A phenylalanine side chain stands out from a helix in the middle of the site, with a second phenylalanine and several arginines nearby. The target is a YpoC-like domain-containing protein from Psychrobacillus, possibly a single domain of it.

Target sequence: MSKLKKEDFVGLFAKWSELRDEIQAHYKKRNNGSNDLMEKGIDLLNELIDLADGTCPLNYQERFTFIKQNYKTFAAFRQLDELFKETEKKLALRFIMESRKP

Starting minibinder, 75 residues: MPELDEVLKFVERMRERSEDVYRDAKKAYENMRGYYERGQLKPFVLKSQLDELLQYAKNAGMGEEFKRLVKRLFG

Folding the sequences together gives this model.
Amino acid sequence: MSKLKKEDFVGLFAKWSELRDEIQAHYKKRNNGSNDLMEKGIDLLNELIDLADGTCPLNYQERFTFIKQNYKTFAAFRQLDELFKETEKKLALRFIMESRKP
Amino acid sequence: MPELDEVLKFVERMRERSEDVYRDAKKAYENMRGYYERGQLKPFVLKSQLDELLQYAKNAGMGEEFKRLVKRLFG
């Protein structure tokens, strides 16, 4: 039975950090250049949740539906970032808990 | 919902600072109001919509005032 490893997720969170900063810059300039980037962020979150093998934020499906329905908005971007942050925290706890088992 | 009426009053005051900011804030408010009227304004939706409105309030120079309003209305 394979365990999740921290190094398997480092690249995903690095990609999100870069994408998040780019999306934020577009909102500060009040331009519409973030829409394609939000779609990429949504796809990246799907990849993350698939890799996380059952680790996901509380109420993930409802929150993800809100993000997809509102993907052109700052509110959806904020929610997307929260889902990445919550997943990262839950994965960190999972890595600790799994390291304490033989 | 009385709290949303107070938020609308705040959004209307943003017009005095910037018509462009007001238009953005009004659209965000109407989306939030729509979720409320459909019975779908869950806490995470409210938080996300208030985060957006905070950004517009900051753009109008009213960010600290909006933070105080949100704390008073929603904790």

All structures and outcomes here are computed, and none is confirmed by experiment. Every swap is made in the binder, and each mutant is compared with the reference, the best design so far. At the start, the binder's third helix lies across target F66, F74 and A75, while its second helix reaches target R30 and N70.

Problem 1. Binder E52, in helix 3, rests against target F74 and A75 and hydrogen-bonds to the A75 backbone. Is predicted binding lower or higher after E to D at position 52?

Solution. Far lower, so the reference stays. The mutant cannot be placed reliably on the target. Aspartate keeps the charge but is one carbon shorter, and may fall short of the backbone.

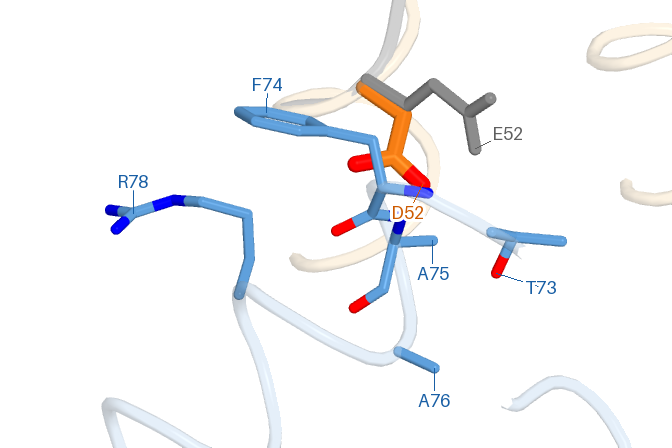
E to D at position 52, overlaid on the reference pose, with the old side chain gray, the new one orange, and target residues including F74 and A75 blue. Throughout, dashed lines are the polar contacts of just the one model drawn; the discussion ignores those that don't recur across predictions.

Problem 2. Binder Q49, in helix 3, only grazes target F66 and A75. Would the mutant with Q to F at position 49 be expected to bind less well than the reference?

Solution. No, it is predicted to bind better, and it becomes the reference. The new ring packs against both residues, although binder N31 loses its hydrogen bond to target N70. Covering this nonpolar patch probably outweighs that loss.

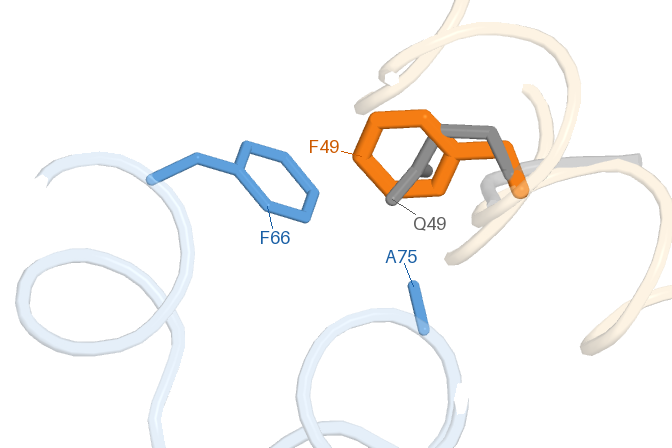
Q to F at position 49, with target F66 and A75.

Problem 3. Binder E52 still touches target F74 and A75 and bonds to the A75 backbone. Is modelled binding better after E to Y at position 52, or not?

Solution. Not. It is far worse, and no dependable arrangement of the complex emerges. Tyrosine removes the charge and may be too bulky here.

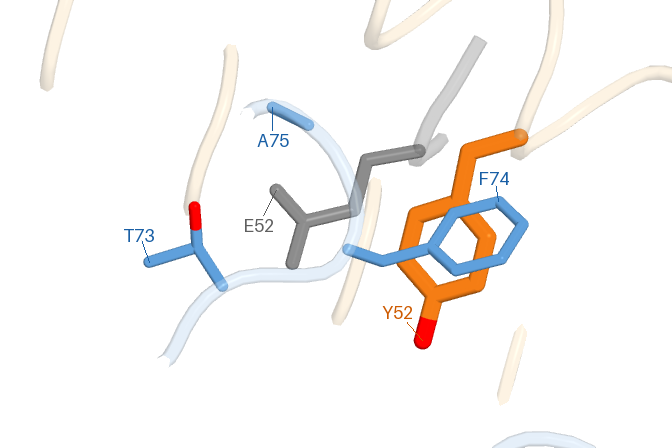
E to Y at position 52, with target T73, F74 and A75.

Problem 4. Binder E52 has those same contacts, and glutamine nearly matches its shape. Is predicted binding lower or higher after E to Q at position 52?

Solution. Far lower, although Q52 keeps both the packing and the hydrogen bond. Elsewhere, binder K47 comes close to the likewise positive target R78, and binder N59 meets target R30. The missing charge is a likely cause: target F74 and A75 begin a helix, where exposed backbone NH groups tend to favor a carboxylate.

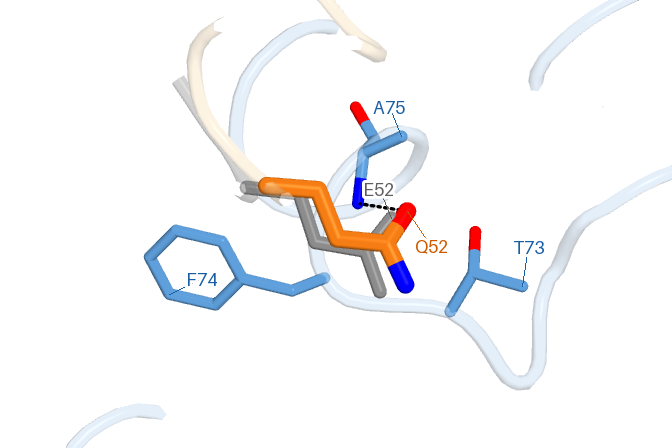
E to Q at position 52, with target T73, F74 and A75.

Problem 5. Binder Q55, in helix 3, lies against target F74. Would Q to E at position 55 weaken predicted binding?

Solution. No, the prediction improves, and this mutant becomes the reference. E55 still lies against F74, and the only new contact puts binder K47 near the like charge of target R78, so contacts do not explain the gain. An added negative charge may suit a site containing K28, R30 and R78.

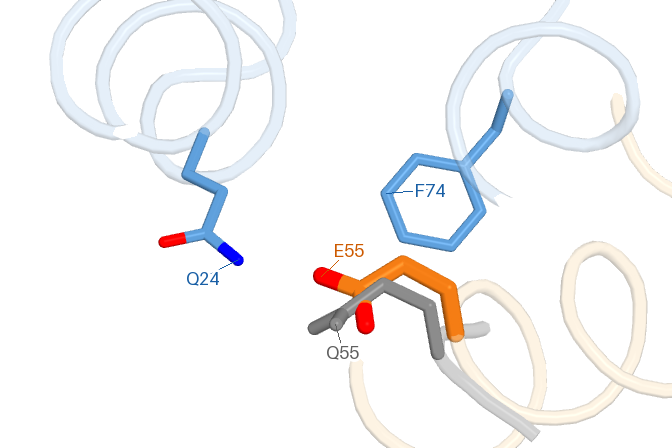
Q to E at position 55, with target Q24 and F74.

Problem 6. Binder D51, in helix 3, leans on target R78 and forms a salt bridge with it. Is computed binding better after D to E at position 51, or not?

Solution. Not better; essentially unchanged, so D51 stays. E51 keeps the bridge but sits near the negative target E82, while binder K47 is no longer close to R78. One repulsion may simply replace another.

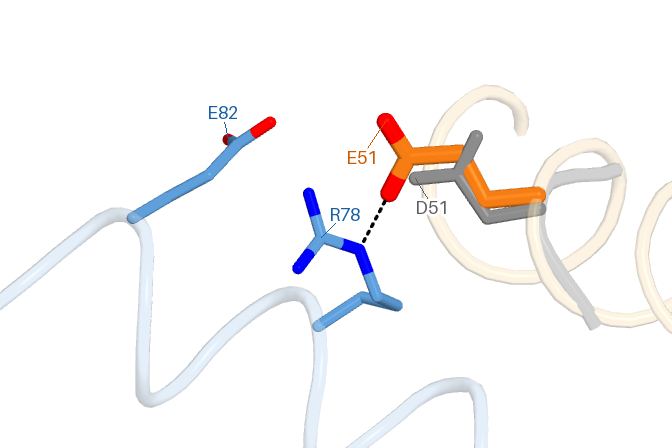
D to E at position 51, with target R78 and E82.

Problem 7. Binder F49 covers target F66 and A75. Is predicted binding lower or higher after F to M at position 49?

Solution. Neither; it is about the same, and F49 stays. Methionine touches only F66, but hydrogen bonds form from binder N31 to target N70 and from binder E52 to the target F74 backbone. Either hydrophobic side chain seems to serve.

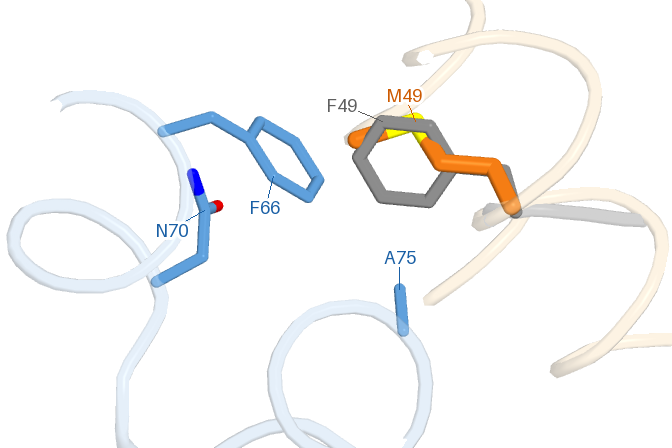
F to M at position 49, with target F66, N70 and A75.

Problem 8. Binder S48, in helix 3, nestles against target F66 and A75 and hydrogen-bonds to target Q79. Would the mutant with S to T at position 48 be expected to bind less well?

Solution. Yes, far less well, and its placement on the target is uncertain. There is probably no room for threonine's extra methyl group.

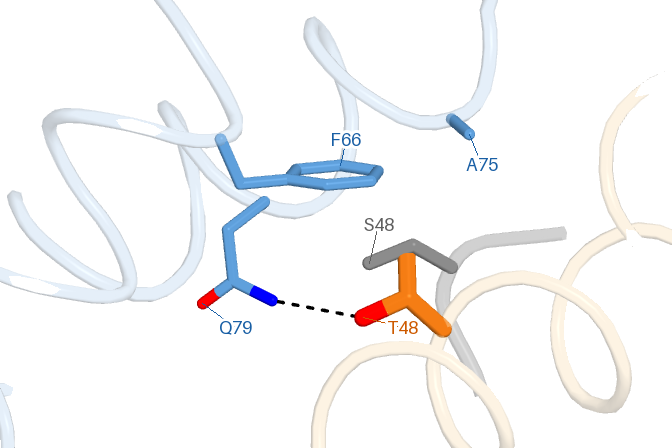
S to T at position 48, with target F66, A75 and Q79.

Problem 9. Binder K47, in helix 3, sits near the positive target R78 and forms a salt bridge with target E82. Is modelled binding better after K to F at position 47, or not?

Solution. Not. It is far worse, with no trustworthy structure to inspect. Losing the bridge and setting a ring among charged residues likely costs more than relieving the repulsion saves.

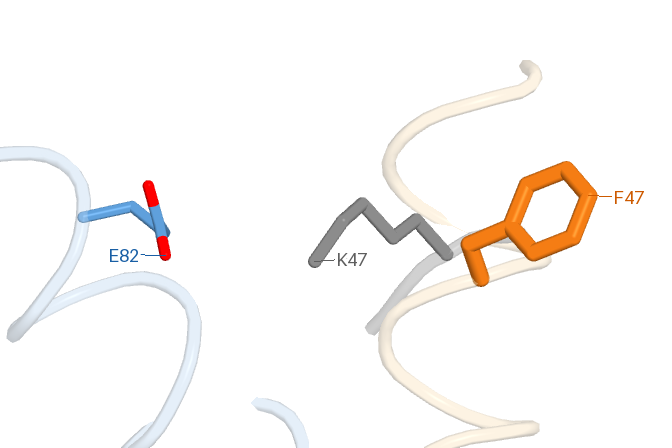
K to F at position 47, with target E82.

Problem 10. In the current reference, binder E52 rests against target F74 and A75. Is predicted binding lower or higher after E to K at position 52?

Solution. Far lower, and the mutant finds no convincing fit. A positive charge is presumably unwelcome at the start of the target helix, near R78.

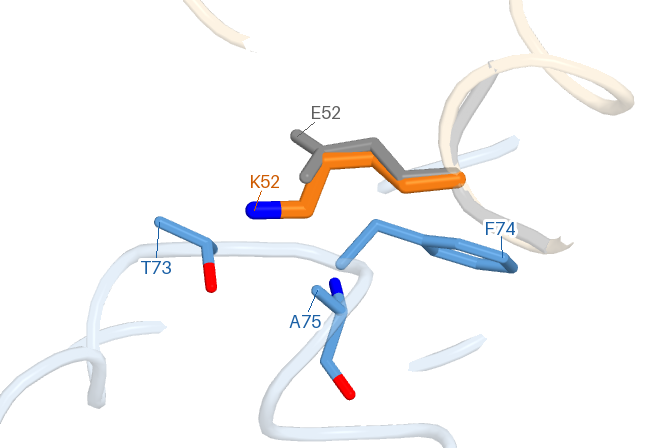
E to K at position 52, overlaid on the reference pose, with target T73, F74 and A75.

Problem 11. Binder D24, in helix 2, forms a salt bridge with target R30. Would D to Y at position 24 weaken predicted binding?

Solution. Yes. Tyrosine lies against R30, and binder D20 takes over the salt bridge. That arrangement apparently does not make up for the lost acid.

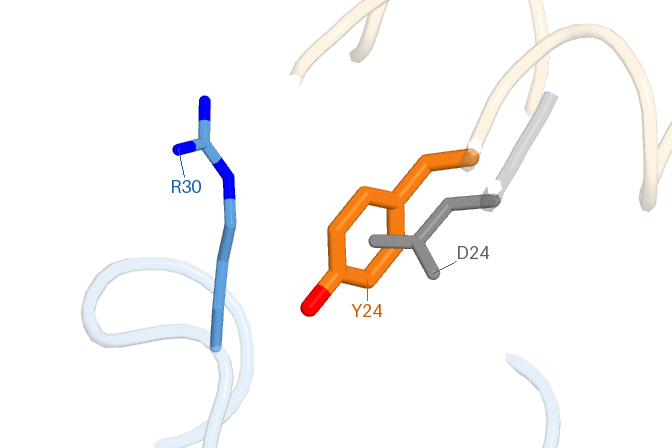
D to Y at position 24, with target R30.

Problem 12. Binder F44, early in helix 3, contacts target E62, R63, F66 and Q79. Is computed binding better after F to I at position 44, or not?

Solution. Not. It is far worse, and the complex cannot be modelled with confidence. The smaller, branched isoleucine probably cannot span the surface that the flat ring covers.

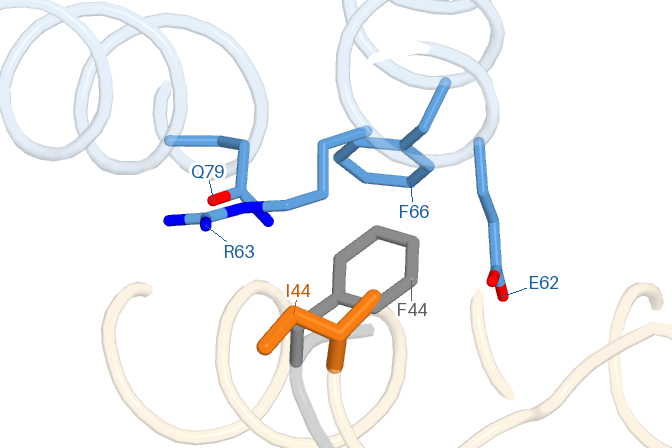
F to I at position 44, with target E62, R63, F66 and Q79.

Problem 13. Binder E55 lies against target F74. Is predicted binding lower or higher after E to S at position 55?

Solution. Lower. Serine still touches F74, so the likely losses are the negative charge and some packing surface.

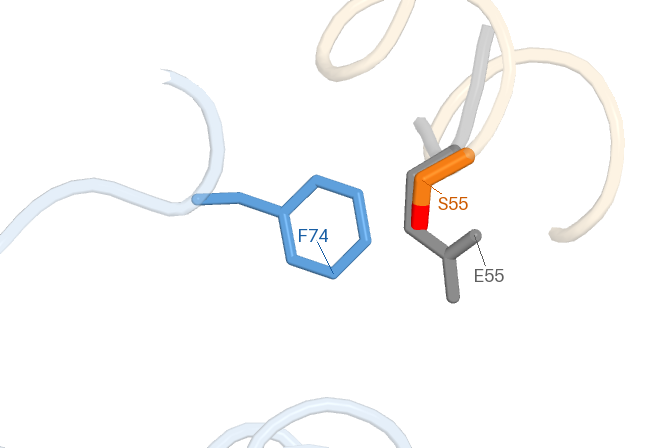
E to S at position 55, with target F74.

Problem 14. Binder N59, in helix 3, just brushes target R30. Would the mutant with N to D at position 59 be expected to bind less well?

Solution. No, about as well, and N59 stays. D59 forms a salt bridge with R30, and binder K47 is no longer near target R78. The bridge may add little because R30 already pairs with binder D24.

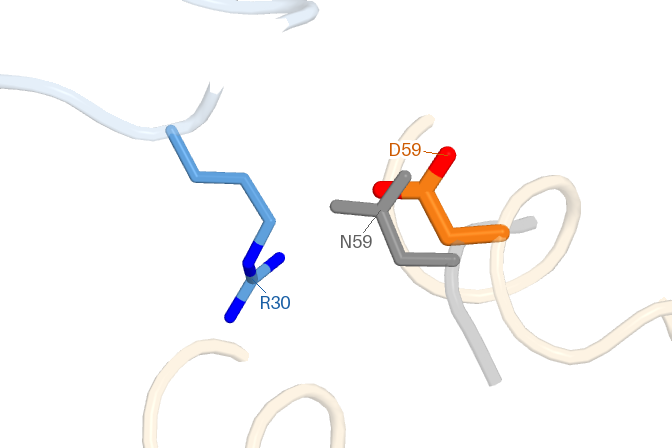
N to D at position 59, with target R30.

Problem 15. Binder Y35, in helix 2, sits against target F66 and hydrogen-bonds to target N70. Is modelled binding better after Y to L at position 35, or not?

Solution. Not. It is far worse. Leucine makes no lasting contact with the target. Binder S48 also parts from F66, and binder D51 loses its bridge to target R78, while binder K47 leaves R78 and binder D20 meets target R30. Tyrosine's reach and hydroxyl may help seat the wider interface.

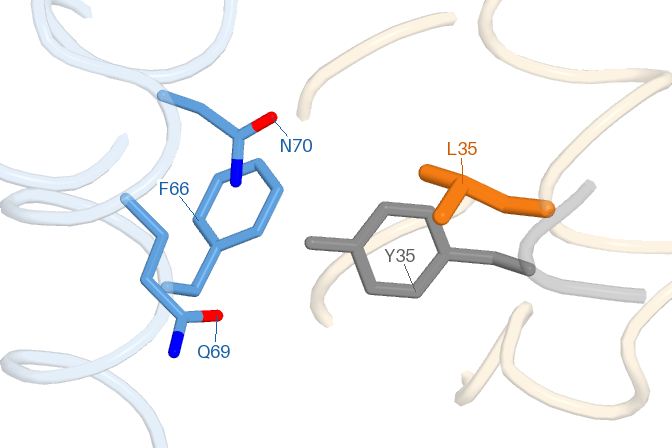
Y to L at position 35, with target F66, Q69 and N70.

Problem 16. Binder E55 has target F74 as its packing partner. Is predicted binding lower or higher after E to R at position 55?

Solution. Lower, despite added contacts. Arginine touches target Y27 and F74 and bonds to the Y27 backbone, and binder N31 regains its bond to target N70. With glutamate also ahead of glutamine and serine, charge seems to matter more here than extra contact.

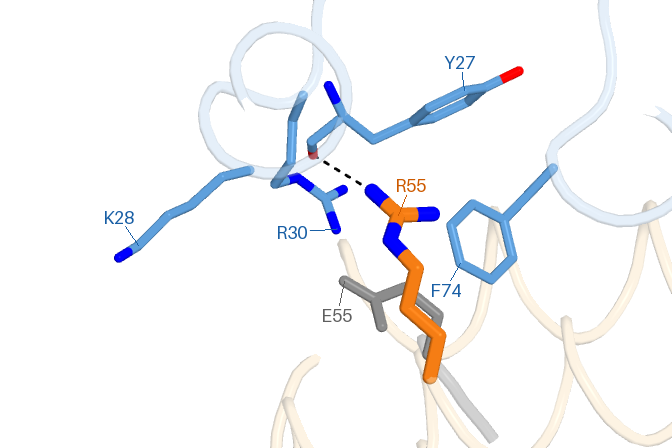
E to R at position 55, with target Y27, K28, R30 and F74.

Problem 17. Binder V45, in helix 3, presses against target F66. Would V to A at position 45 weaken predicted binding?

Solution. No, the prediction improves, and this mutant becomes the reference. Alanine still touches F66, and hydrogen bonds appear from binder N31 to target N70, binder Y35 to target Q69, and binder E52 to the target F74 backbone. The smaller, helix-favoring residue may let its neighbors settle closer.

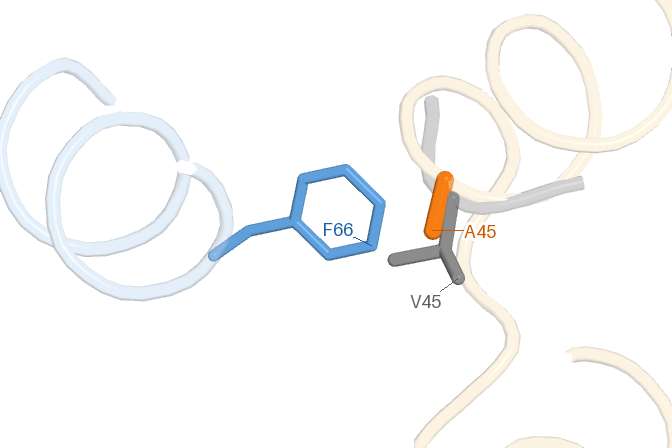
V to A at position 45, with target F66.

Problem 18. Binder E52 now bonds to the target F74 backbone while touching F74 and A75. In this setting, is computed binding better after E to D at position 52, or not?

Solution. Not. It is again far worse. D52 keeps the packing but loses the hydrogen bond, and binder F49 loses contact with A75. This supports the inference that the charge needs glutamate's reach.

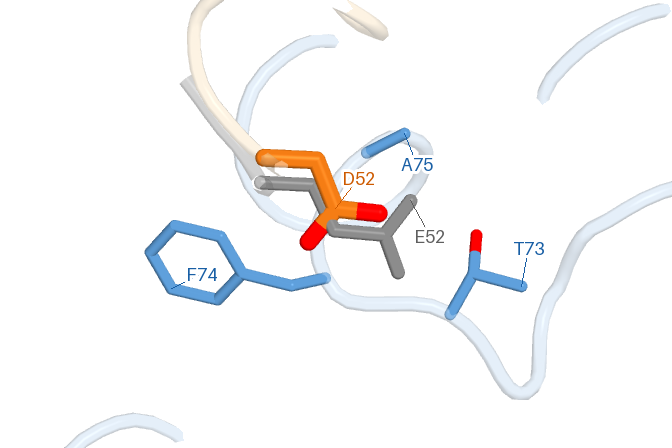
E to D at position 52, with target T73, F74 and A75.

Problem 19. Binder V21, in helix 2, makes only glancing contact with target R30. Is predicted binding lower or higher after V to T at position 21?

Solution. Lower, so V21 stays. Threonine's contact is just as faint, which leaves the drop unexplained. A polar group may disturb the binder's own packing.

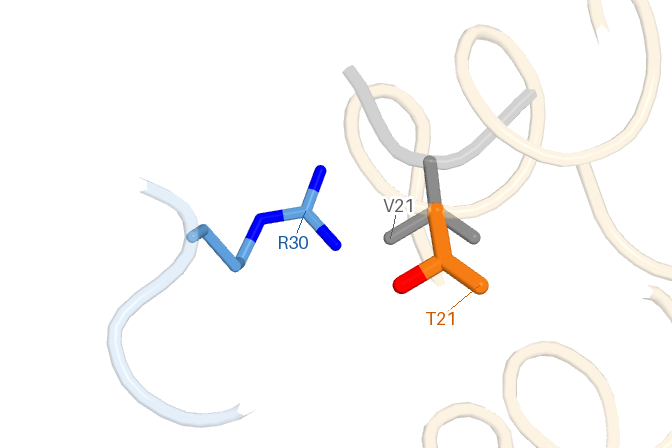
V to T at position 21, with target R30.

The best design is the mutant from Problem 17, carrying Q to F at position 49, Q to E at position 55 and V to A at position 45. Its interface is confidently modelled, and it is predicted to bind far better than the start.

Final sequence: MPELDEVLKFVERMRERSEDVYRDAKKAYENMRGYYERGQLKPFALKSFLDELLEYAKNAGMGEEFKRLVKRLFG

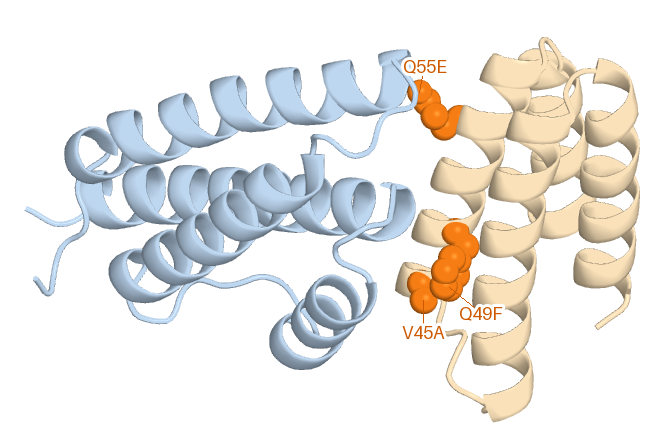
The final complex, with the target pale blue, the binder pale orange, and the swapped side chains A45, F49 and E55 as orange spheres.

The predictions favor a binder that closely surrounds target F66, using an aromatic ring at binder position 44, a hydrogen-bonding tyrosine at 35, and phenylalanine or methionine at 49. Between them they favor small residues: alanine at 45, and serine at 48 to reach target Q79.

Around that core, they favor glutamate at binder position 52, against the backbone of target F74 and A75, where every replacement tried fares far worse. They also favor glutamate at 55, aspartate at 24 for target R30, either acid at 51 for target R78, and lysine at 47 for target E82.

They argue against beta-branched residues at binder positions 44, 45 and 48, leucine at 35, threonine at 21, aromatic rings in place of the charges at 24 and 47, and neutral or positive residues at 52 and 55. An extra contact alone, as at 55 or 59, is no assurance of better predicted binding.